Mutating a nanobody against a Prolixibacter DUF493 protein

The target was a DUF493 domain-containing protein from Prolixibacter: MDEKFRKLKTTLLEQEKWPLLYFFKFIVPNDSDKIEQVKELLPTKDNLSFRTSRDIRYIAISSKEVMPDADSIIDVYEKAAEIKGVIAL

The starting binder was this nanobody, numbered sequentially rather than by an antibody scheme: QLQLVESGGGLVQAGGSLRLSCTASGRTYHMGWFRQGPGKEREFVARISLILESTYYADSVKGRFTISRDNAKNTLYLQMNSLKSEDTAVYYCAADANLIISPDDEFDSWGKGTRVTVSS

This is the structural model for those sequences.
Amino acid sequence: MDEKFRKLKTTLLEQEKWPLLYFFKFIVPNDSDKIEQVKELLPTKDNLSFRTSRDIRYIAISSKEVMPDADSIIDVYEKAAEIKGVIAL
Amino acid sequence: QLQLVESGGGLVQAGGSLRLSCTASGRTYHMGWFRQGPGKEREFVARISLILESTYYADSVKGRFTISRDNAKNTLYLQMNSLKSEDTAVYYCAADANLIISPDDEFDSWGKGTRVTVSS
């Protein structure tokens, strides 16, 4: 496990209540394959919010998700990190 | 309640450099800088996720501005190099103290701002 994800997991485990309403935000190149890959990582694929800058080179994909545990959140980030050009915020 | 105090603003000549600081009163997970120029809407400048170790910059400042954090001092920095007159604005520090939320777009805590004036 990447050290940053181990630190994130430690922080998540400080939360007293699960499941957790968690906010994901990703900056994704405006490339249909990459957009689809990010959508597939999120449980509520049909309830995503999309925002673009004026020059639509990138889009922000946001989702509020009820996540059952810290590992489920880490899994999303680990898989997103494999998608070139995607930034988790 | 999280409090954010900016400092480091001032008058600087075009081409010059300035470093802004923002000290937070408590734990933060995401922080950023925004600015509002005269007669303009507030715009995004840069953000950092302290837990995901990622940074992101507006195209207008990329390569000239650097966001960073000193965790021991709980202080966010914005190093601004190669300043232009269009960088003149009030600069705001913003932060989320909370992993759970910011619905759509905005940080939940904001500083009062520090003014940067770039003379030509």
């Amino acid at each position: 496990m990447d050290e940053k994800f181990r630190k994130l997991k430690t922080t998540l485990l400080e939360q007293e209540k699960w499941p957790l309403l968690y906010f994901f935000k990703f900056i994704v190149p405006n490339d249909s394959d990459k957009i689809e890959q990010v959508k597939e990582l999120l449980p509520t694929k049909d309830n995503l919010s999309f925002r673009t800058s004026r020059d639509i080179r990138y889009i922000a994909i946001s989702s509020k998700e009820v996540m059952p545990d810290a590992d489920s959140i880490i899994d999303v980030y680990e898989k997103a990190a494999e998608i070139k050009g995607v930034i988790a915020l | 309640q999280l409090q954010l105090v900016e400092s480091g603003g001032g008058l600087v000549q075009a081409g010059g450099s300035l470093r802004l600081s923002c000290t937070a009163s408590g734990r933060t997970y995401h922080m950023g800088w925004f600015r509002q120029g005269p007669g303009k809407e507030r715009e995004f400048v840069a953000r950092i996720s302290l837990i995901l170790e990622s940074t992101y910059y507006a195209d207008s400042v990329k390569g000239r501005f650097t966001i960073s954090r000193d965790n021991a001092k709980n202080t966010l920095y914005l190093q601004m190099n190669s300043l232009k007159s269009e960088d003149t604005a009030v600069y705001y520090c913003a932060a989320d103290a909370n992993l759970i939320i910011s619905p759509d777009d905005e940080f939940d805590s904001w500083g009062k701002g520090t003014r940067v004036t770039v003379s030509s």

Every structure and binding outcome here was predicted by computer, not measured.

1. We begin with Glu53Gly, at a binder glutamate that rested against the target's Lys4. When binding was assessed, the variant was predicted to bind less strongly than the running best, here the starting design. It had no reliable placement on the target. Glycine may have both removed the contact and loosened the binder's loop.

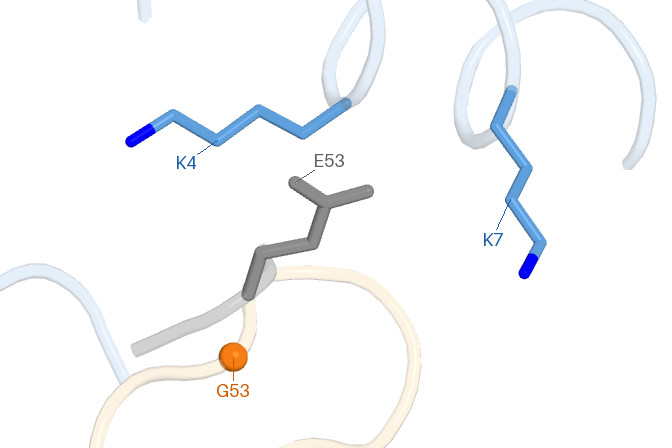
Glu53Gly, with the old side chain in gray, the new residue in orange and target Lys4 and Lys7 in blue. Throughout, dashed lines are the polar contacts of just the one model drawn; the text goes by what most predictions agree on, which may be fewer bonds.

2. Leu99Lys changed a leucine that grazed target Thr11, Leu12, Gln15, Tyr22 and Phe23. Per the model, it lowered affinity. No dependable complex emerged, perhaps because this largely nonpolar patch accommodated a charge poorly.

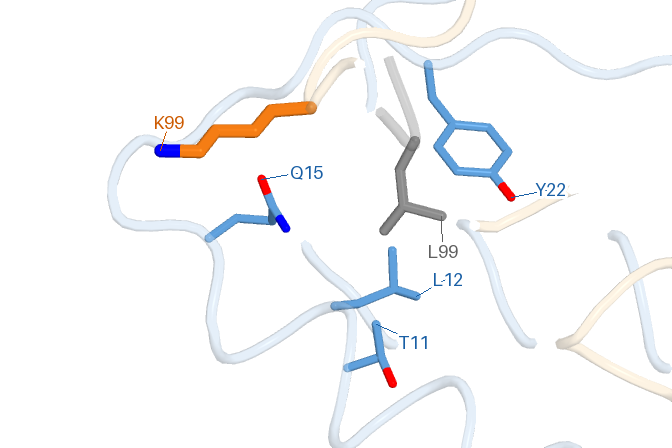
Leu99Lys laid onto the earlier design's pose, beside target Thr11, Leu12, Gln15 and Tyr22.

3. Leu50Val shortened a side chain with no lasting target contact. The model's output was essentially unaltered binding, so the starting design stayed. Val50 made no steady contact either. Elsewhere, binder Leu99 gained target Leu12 and binder Asp104 formed a salt bridge with target Lys25, while binder Arg47 lost target Leu89.

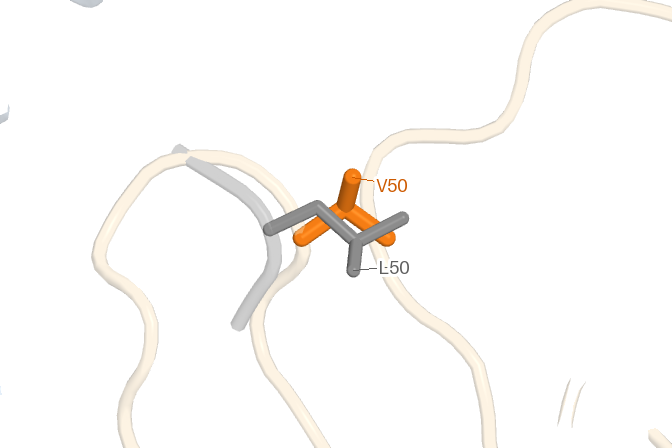
Leu50Val, with no target residue near enough to draw.

4. Arg47Phe replaced an arginine that lay against target Leu89 and near the similarly charged Lys25. One would expect this variant to bind more weakly than the running best. Its position on the target was uncertain. Apparently, relieving a possible repulsion did not make up for losing arginine's flexible reach.

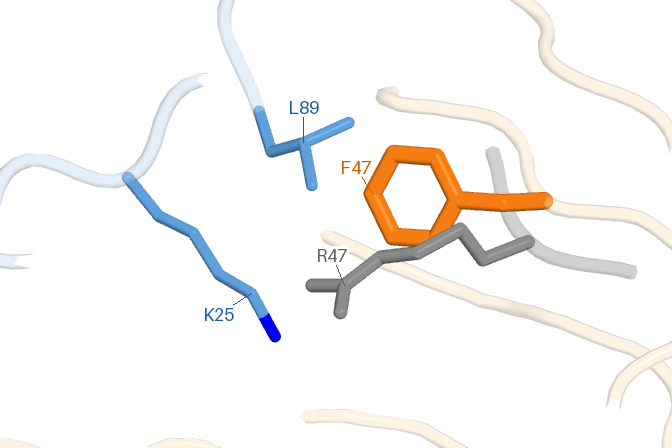
Arg47Phe with target Lys25 and Leu89.

5. Ser102Trp enlarged a serine that only brushed target Phe23. This binder was predicted to bind about as avidly as the running best, and it was not kept. Despite its size, tryptophan also just brushed Phe23, which may explain why little changed.

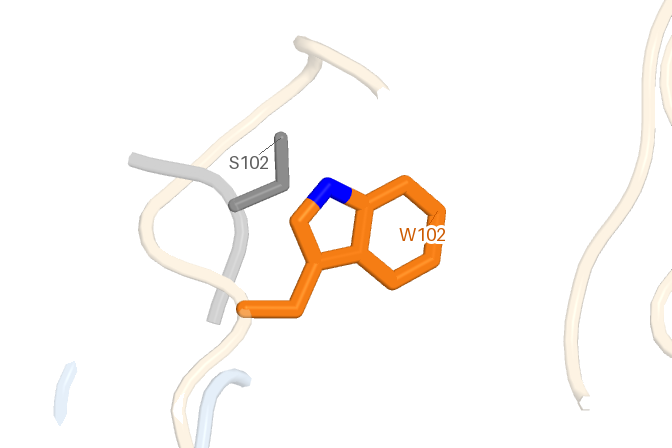
Ser102Trp, with no target residue within drawing distance.

6. Ser102Val changed the same serine at the edge of target Phe23. Swapping it in left a roughly equally good binder in the model, so serine stayed. Both Val102 and binder Asp104 now leaned on Phe23, so notice that added contacts need not bring a predicted gain.

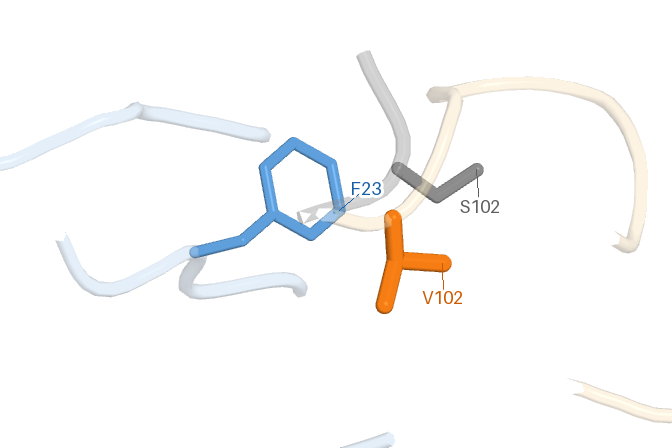
Ser102Val beside target Phe23.

7. Leu52Phe altered a leucine nestled against target Tyr77, Ala88 and Leu89. Assessed by computation, the variant bound less strongly than the running best. No convincing bound arrangement was found, and a rigid ring may have been too bulky for this spot.

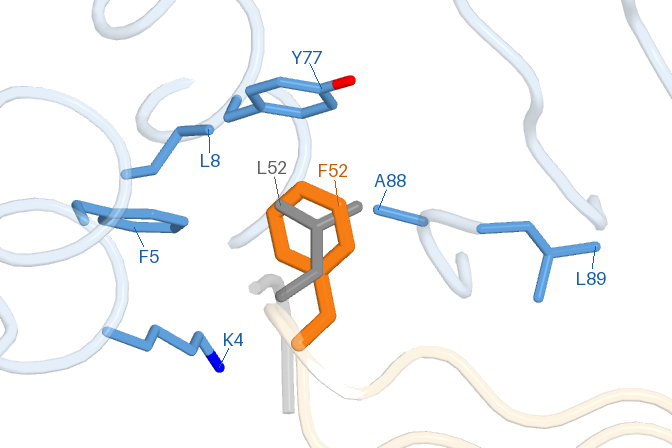
Leu52Phe among target Lys4, Phe5, Leu8, Tyr77, Ala88 and Leu89.

8. Ser49Phe, Leu50Val and Glu53Gly came together. Of the old residues, only Glu53 had a steady partner, target Lys4. Per the model, the combination lowered affinity, and it could not be placed reliably. Glu53Gly had done likewise alone and was a plausible cause, although this variant could not separate the three.

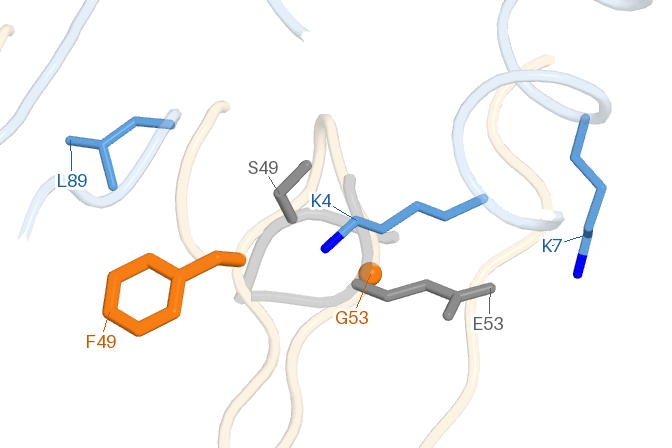
Ser49Phe and Glu53Gly with target Lys4, Lys7 and Leu89.

9. Leu50Val, Asn98Arg and Ile101Met were combined next. Leu50 and Asn98 had no consistent partners, and Ile101 skimmed target Phe23. The model's output was greatly improved binding, and this became the running best. The new side chains touched no more than the old. Instead, binder Tyr29 gained a hydrogen bond to target Gln15 and binder Leu99 settled onto target Leu8 and Thr11, while binder Arg27 lost its salt bridge to target Glu14. The mutations may have repositioned the loop carrying Leu99, but none could be credited individually.

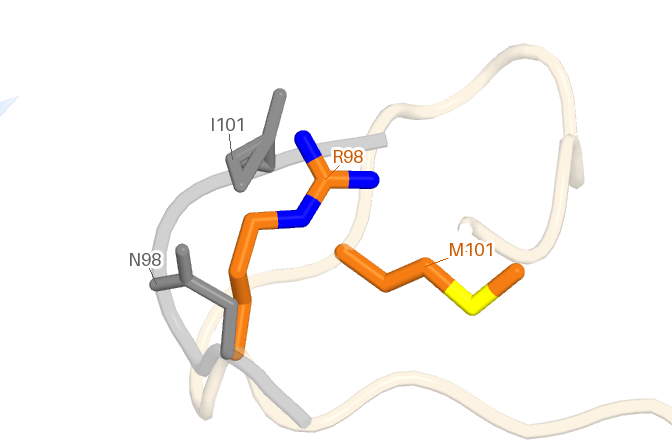
Ile101Met and Asn98Arg, with the old binder laid onto the new pose and no target residue near enough to draw.

10. Arg27Gly, Ser54Glu and Ile100His were made on that new background. Arg27 grazed target Gln15, Ser54 hydrogen-bonded to the backbone of target Ala88, and Ile100 sat against target Glu16, Leu20, Tyr22 and Phe23. One would expect this variant to bind far more weakly than the running best. It gave no trustworthy complex. Losing serine's hydroxyl or making position 100 polar could each have contributed.

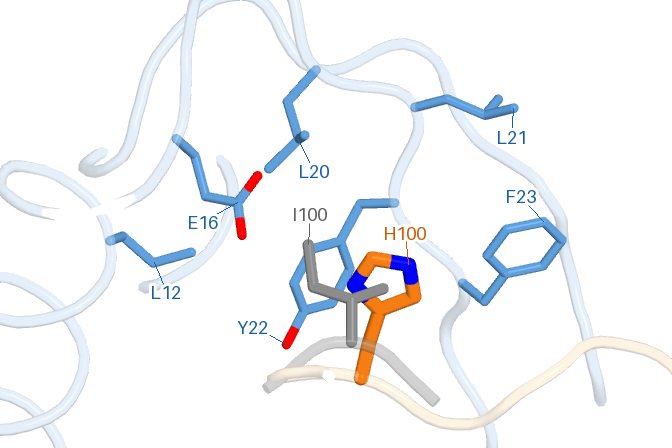
Ile100His with target Leu12, Glu16, Leu20, Leu21, Tyr22 and Phe23.

11. Leu52Val trimmed the leucine touching target Tyr77, Ala88 and Leu89. This binder was predicted to bind far less avidly than the running best. Valine kept the same partners, so the contacts did not explain the drop. Possibly the shorter side chain filled the space less snugly.

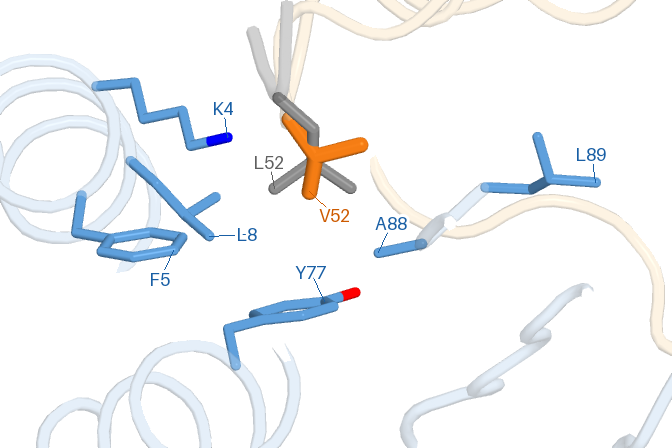
Leu52Val among target Lys4, Phe5, Leu8, Tyr77, Ala88 and Leu89.

12. Ser102Trp returned, with the serine still only brushing target Phe23. Swapping it in this time left a weaker predicted binder. Tryptophan now lay across target Leu21, Tyr22, Phe23 and Lys64, but binder Ile100 lost target Glu16 and Phe23. The ring seemingly gained its contacts at a more useful neighbour's expense, a trade absent from variant 5.

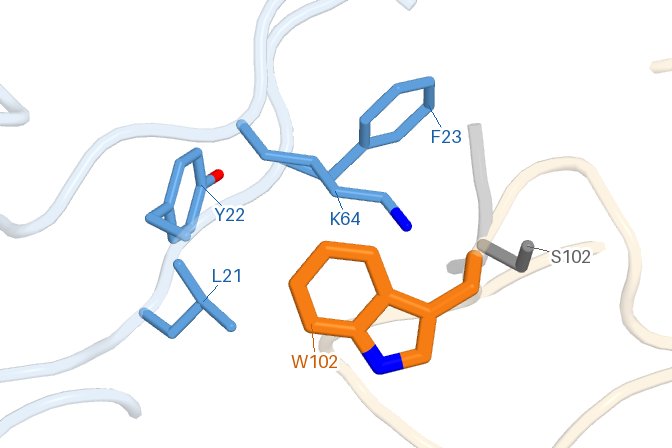
Ser102Trp with target Leu21, Tyr22, Phe23 and Lys64.

13. Leu99His changed the leucine now seated on Leu8, Thr11 and Leu12 of a target helix. In the computed assessment, the variant bound far less strongly than the running best. Its placement was unreliable. As with lysine earlier, a polar side chain probably suited this greasy helix face poorly.

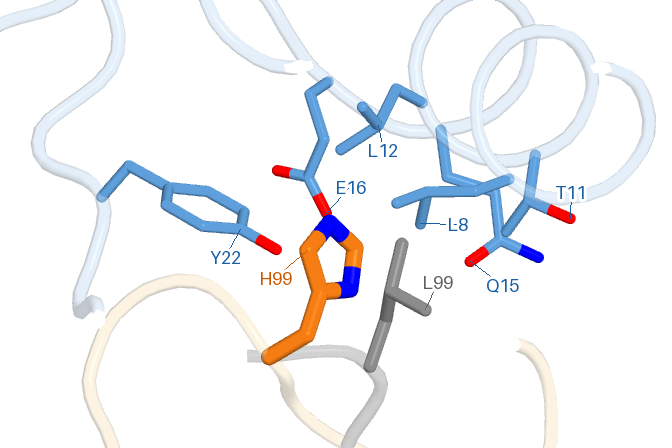
Leu99His beside target Leu8, Thr11, Leu12, Gln15, Glu16 and Tyr22.

14. Ile100Phe put a ring where isoleucine met target Glu16, Leu20, Tyr22 and Phe23. Per the model, it sharply lowered affinity. Phenylalanine reached target Leu12 and lost Phe23, keeping the other partners. This suggested that the site selected for shape as well as hydrophobicity.

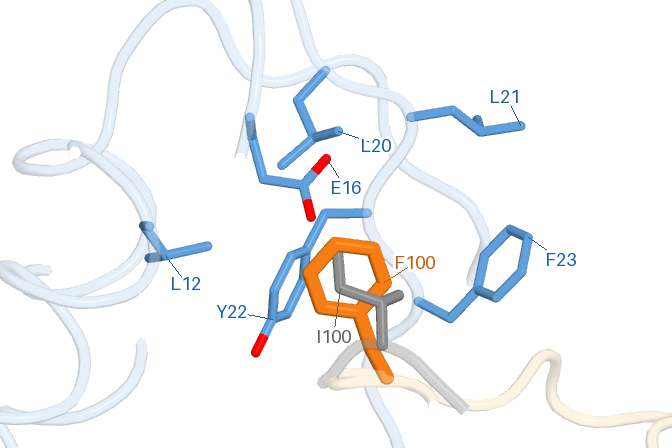
Ile100Phe with target Leu12, Glu16, Leu20, Leu21, Tyr22 and Phe23.

15. Ile51Leu moved the branch point of a side chain touching target Lys7 and Leu8. The model's output was about the same binding, so isoleucine stayed. Leucine exchanged Lys7 for target Thr11, and binder Leu99 lost target Leu8. Binder Asp59 gained a hydrogen bond to the backbone of target Asp55, while binder Lys62 approached the target's like-charged Arg57. These shifts may have cancelled out.

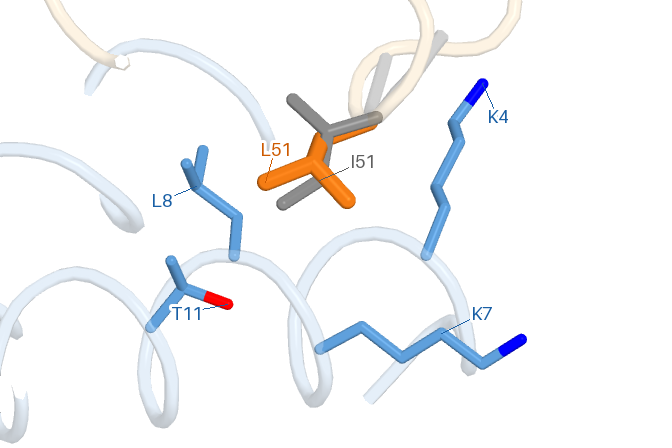
Ile51Leu with target Lys4, Lys7, Leu8 and Thr11.

16. Ser49Phe, now alone, replaced a serine with no steady target partner. One would expect this variant to bind more tightly, and it became the running best. Phe49 pressed against target Leu89. Binder Leu52 shifted from target Ala88 and Leu89 to Phe5 and Leu8, binder Tyr56 gained target Ile87, and binder Glu53 left target Lys4. The ring probably filled unused nonpolar space. In variant 8, the accompanying mutations or the earlier background may have hidden this benefit.

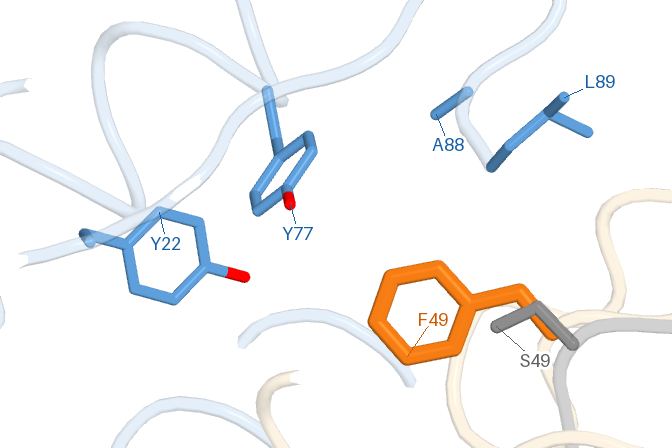
Ser49Phe with target Tyr22, Tyr77, Ala88 and Leu89.

17. Phe49Asn, Ser54Trp and Ile100Pro were tried together. Phe49 touched target Leu89, Ser54 bonded to the backbone of target Ala88, and Ile100 met target Leu20, Tyr22 and Phe23. This binder was predicted to bind far less avidly than the running best. Asn49 merely skimmed Ala88 and Leu89, and Pro100 kept only Tyr22. Trp54 traded the hydrogen bond for contact with target Tyr77, Ala81, Ile87 and Ala88. Elsewhere, binder Tyr29 and Lys62 lost hydrogen bonds, although Arg27 regained its salt bridge. The losses presumably outweighed the gains, with no single mutation isolated as the cause.

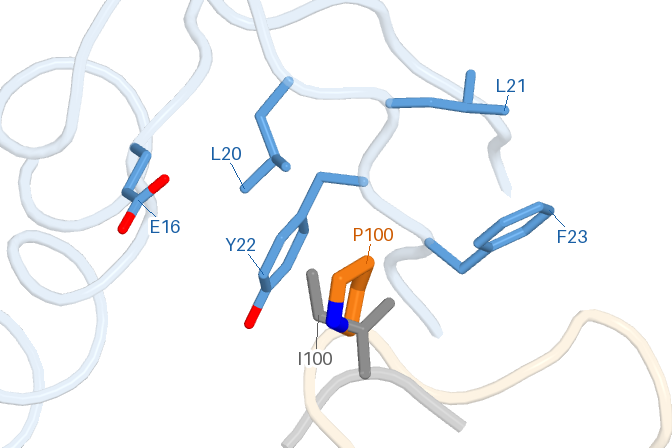
Ile100Pro with target Glu16, Leu20, Leu21, Tyr22 and Phe23.

18. Leu99Ile substituted an isomer for the leucine on target Leu8, Thr11 and Leu12. Swapping it in left a weaker binder in the model. Isoleucine kept Leu8 and Thr11 but lost Leu12, perhaps because branching nearer the backbone reduced its coverage of the helix.

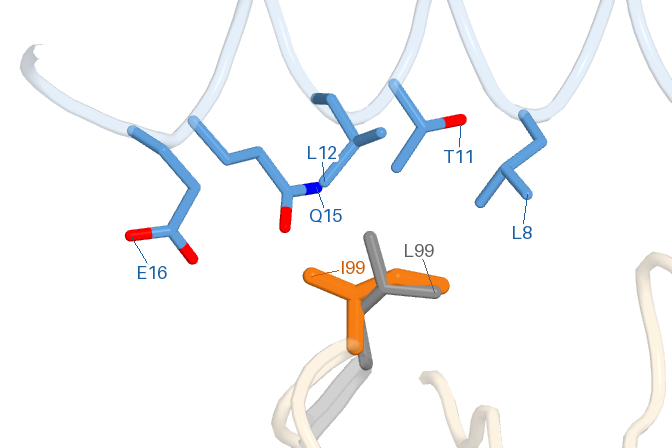
Leu99Ile beside target Leu8, Thr11, Leu12, Gln15 and Glu16.

19. Leu52Gly removed the side chain lying against target Phe5, Leu8 and Tyr77. When assessed, the variant was predicted to bind far less strongly than the running best. No dependable complex remained, probably because glycine left a hydrophobic space empty and made the loop more flexible.

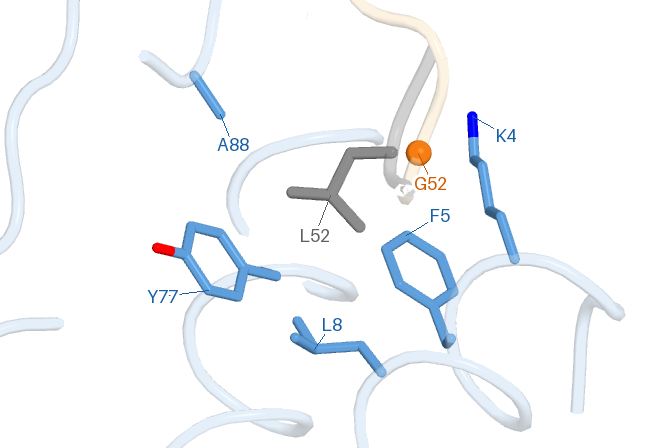
Leu52Gly laid onto the earlier design's pose, among target Lys4, Phe5, Leu8, Tyr77 and Ala88.

The overall best was variant 16, carrying Ser49Phe, Leu50Val, Asn98Arg and Ile101Met. Its interface was modelled with confidence, and it was predicted to bind far better than the start.

Its sequence was: QLQLVESGGGLVQAGGSLRLSCTASGRTYHMGWFRQGPGKEREFVARIFVILESTYYADSVKGRFTISRDNAKNTLYLQMNSLKSEDTAVYYCAADARLIMSPDDEFDSWGKGTRVTVSS

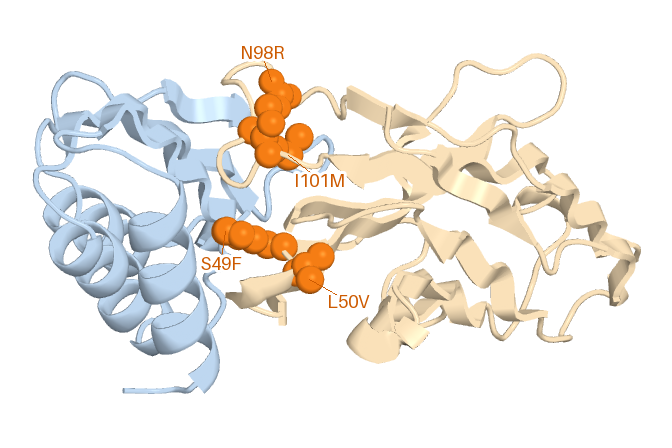
The whole final complex, with the target pale blue, the binder pale orange and the side chains that differ from the start as orange spheres.

So what did this target want from a binder? The predictions favored closely fitted hydrophobic side chains: leucine at binder position 52 against target Phe5, Leu8 and Tyr77, leucine at 99 against target Leu8, Thr11 and Leu12, and isoleucine at 100 against target Leu20, Tyr22 and Phe23. They also favored phenylalanine at 49 against target Leu89, and accepted isoleucine or leucine at 51.

Around that core, binder Tyr56 covered target Ile27, Ile87 and Leu89. Binder Tyr29 and Ser54 hydrogen-bonded to target Gln15 and Ala88, and binder Asp59 and Asp105 paired with target Arg57 and Lys25, although none of these was tested alone.

The predictions argued against polar residues at binder position 99, against resizing or reshaping 52, 99 or 100, and against tryptophan at 102 where it cost Ile100 its contacts. In the starting design, they also disfavored glycine at 53 and phenylalanine at 47.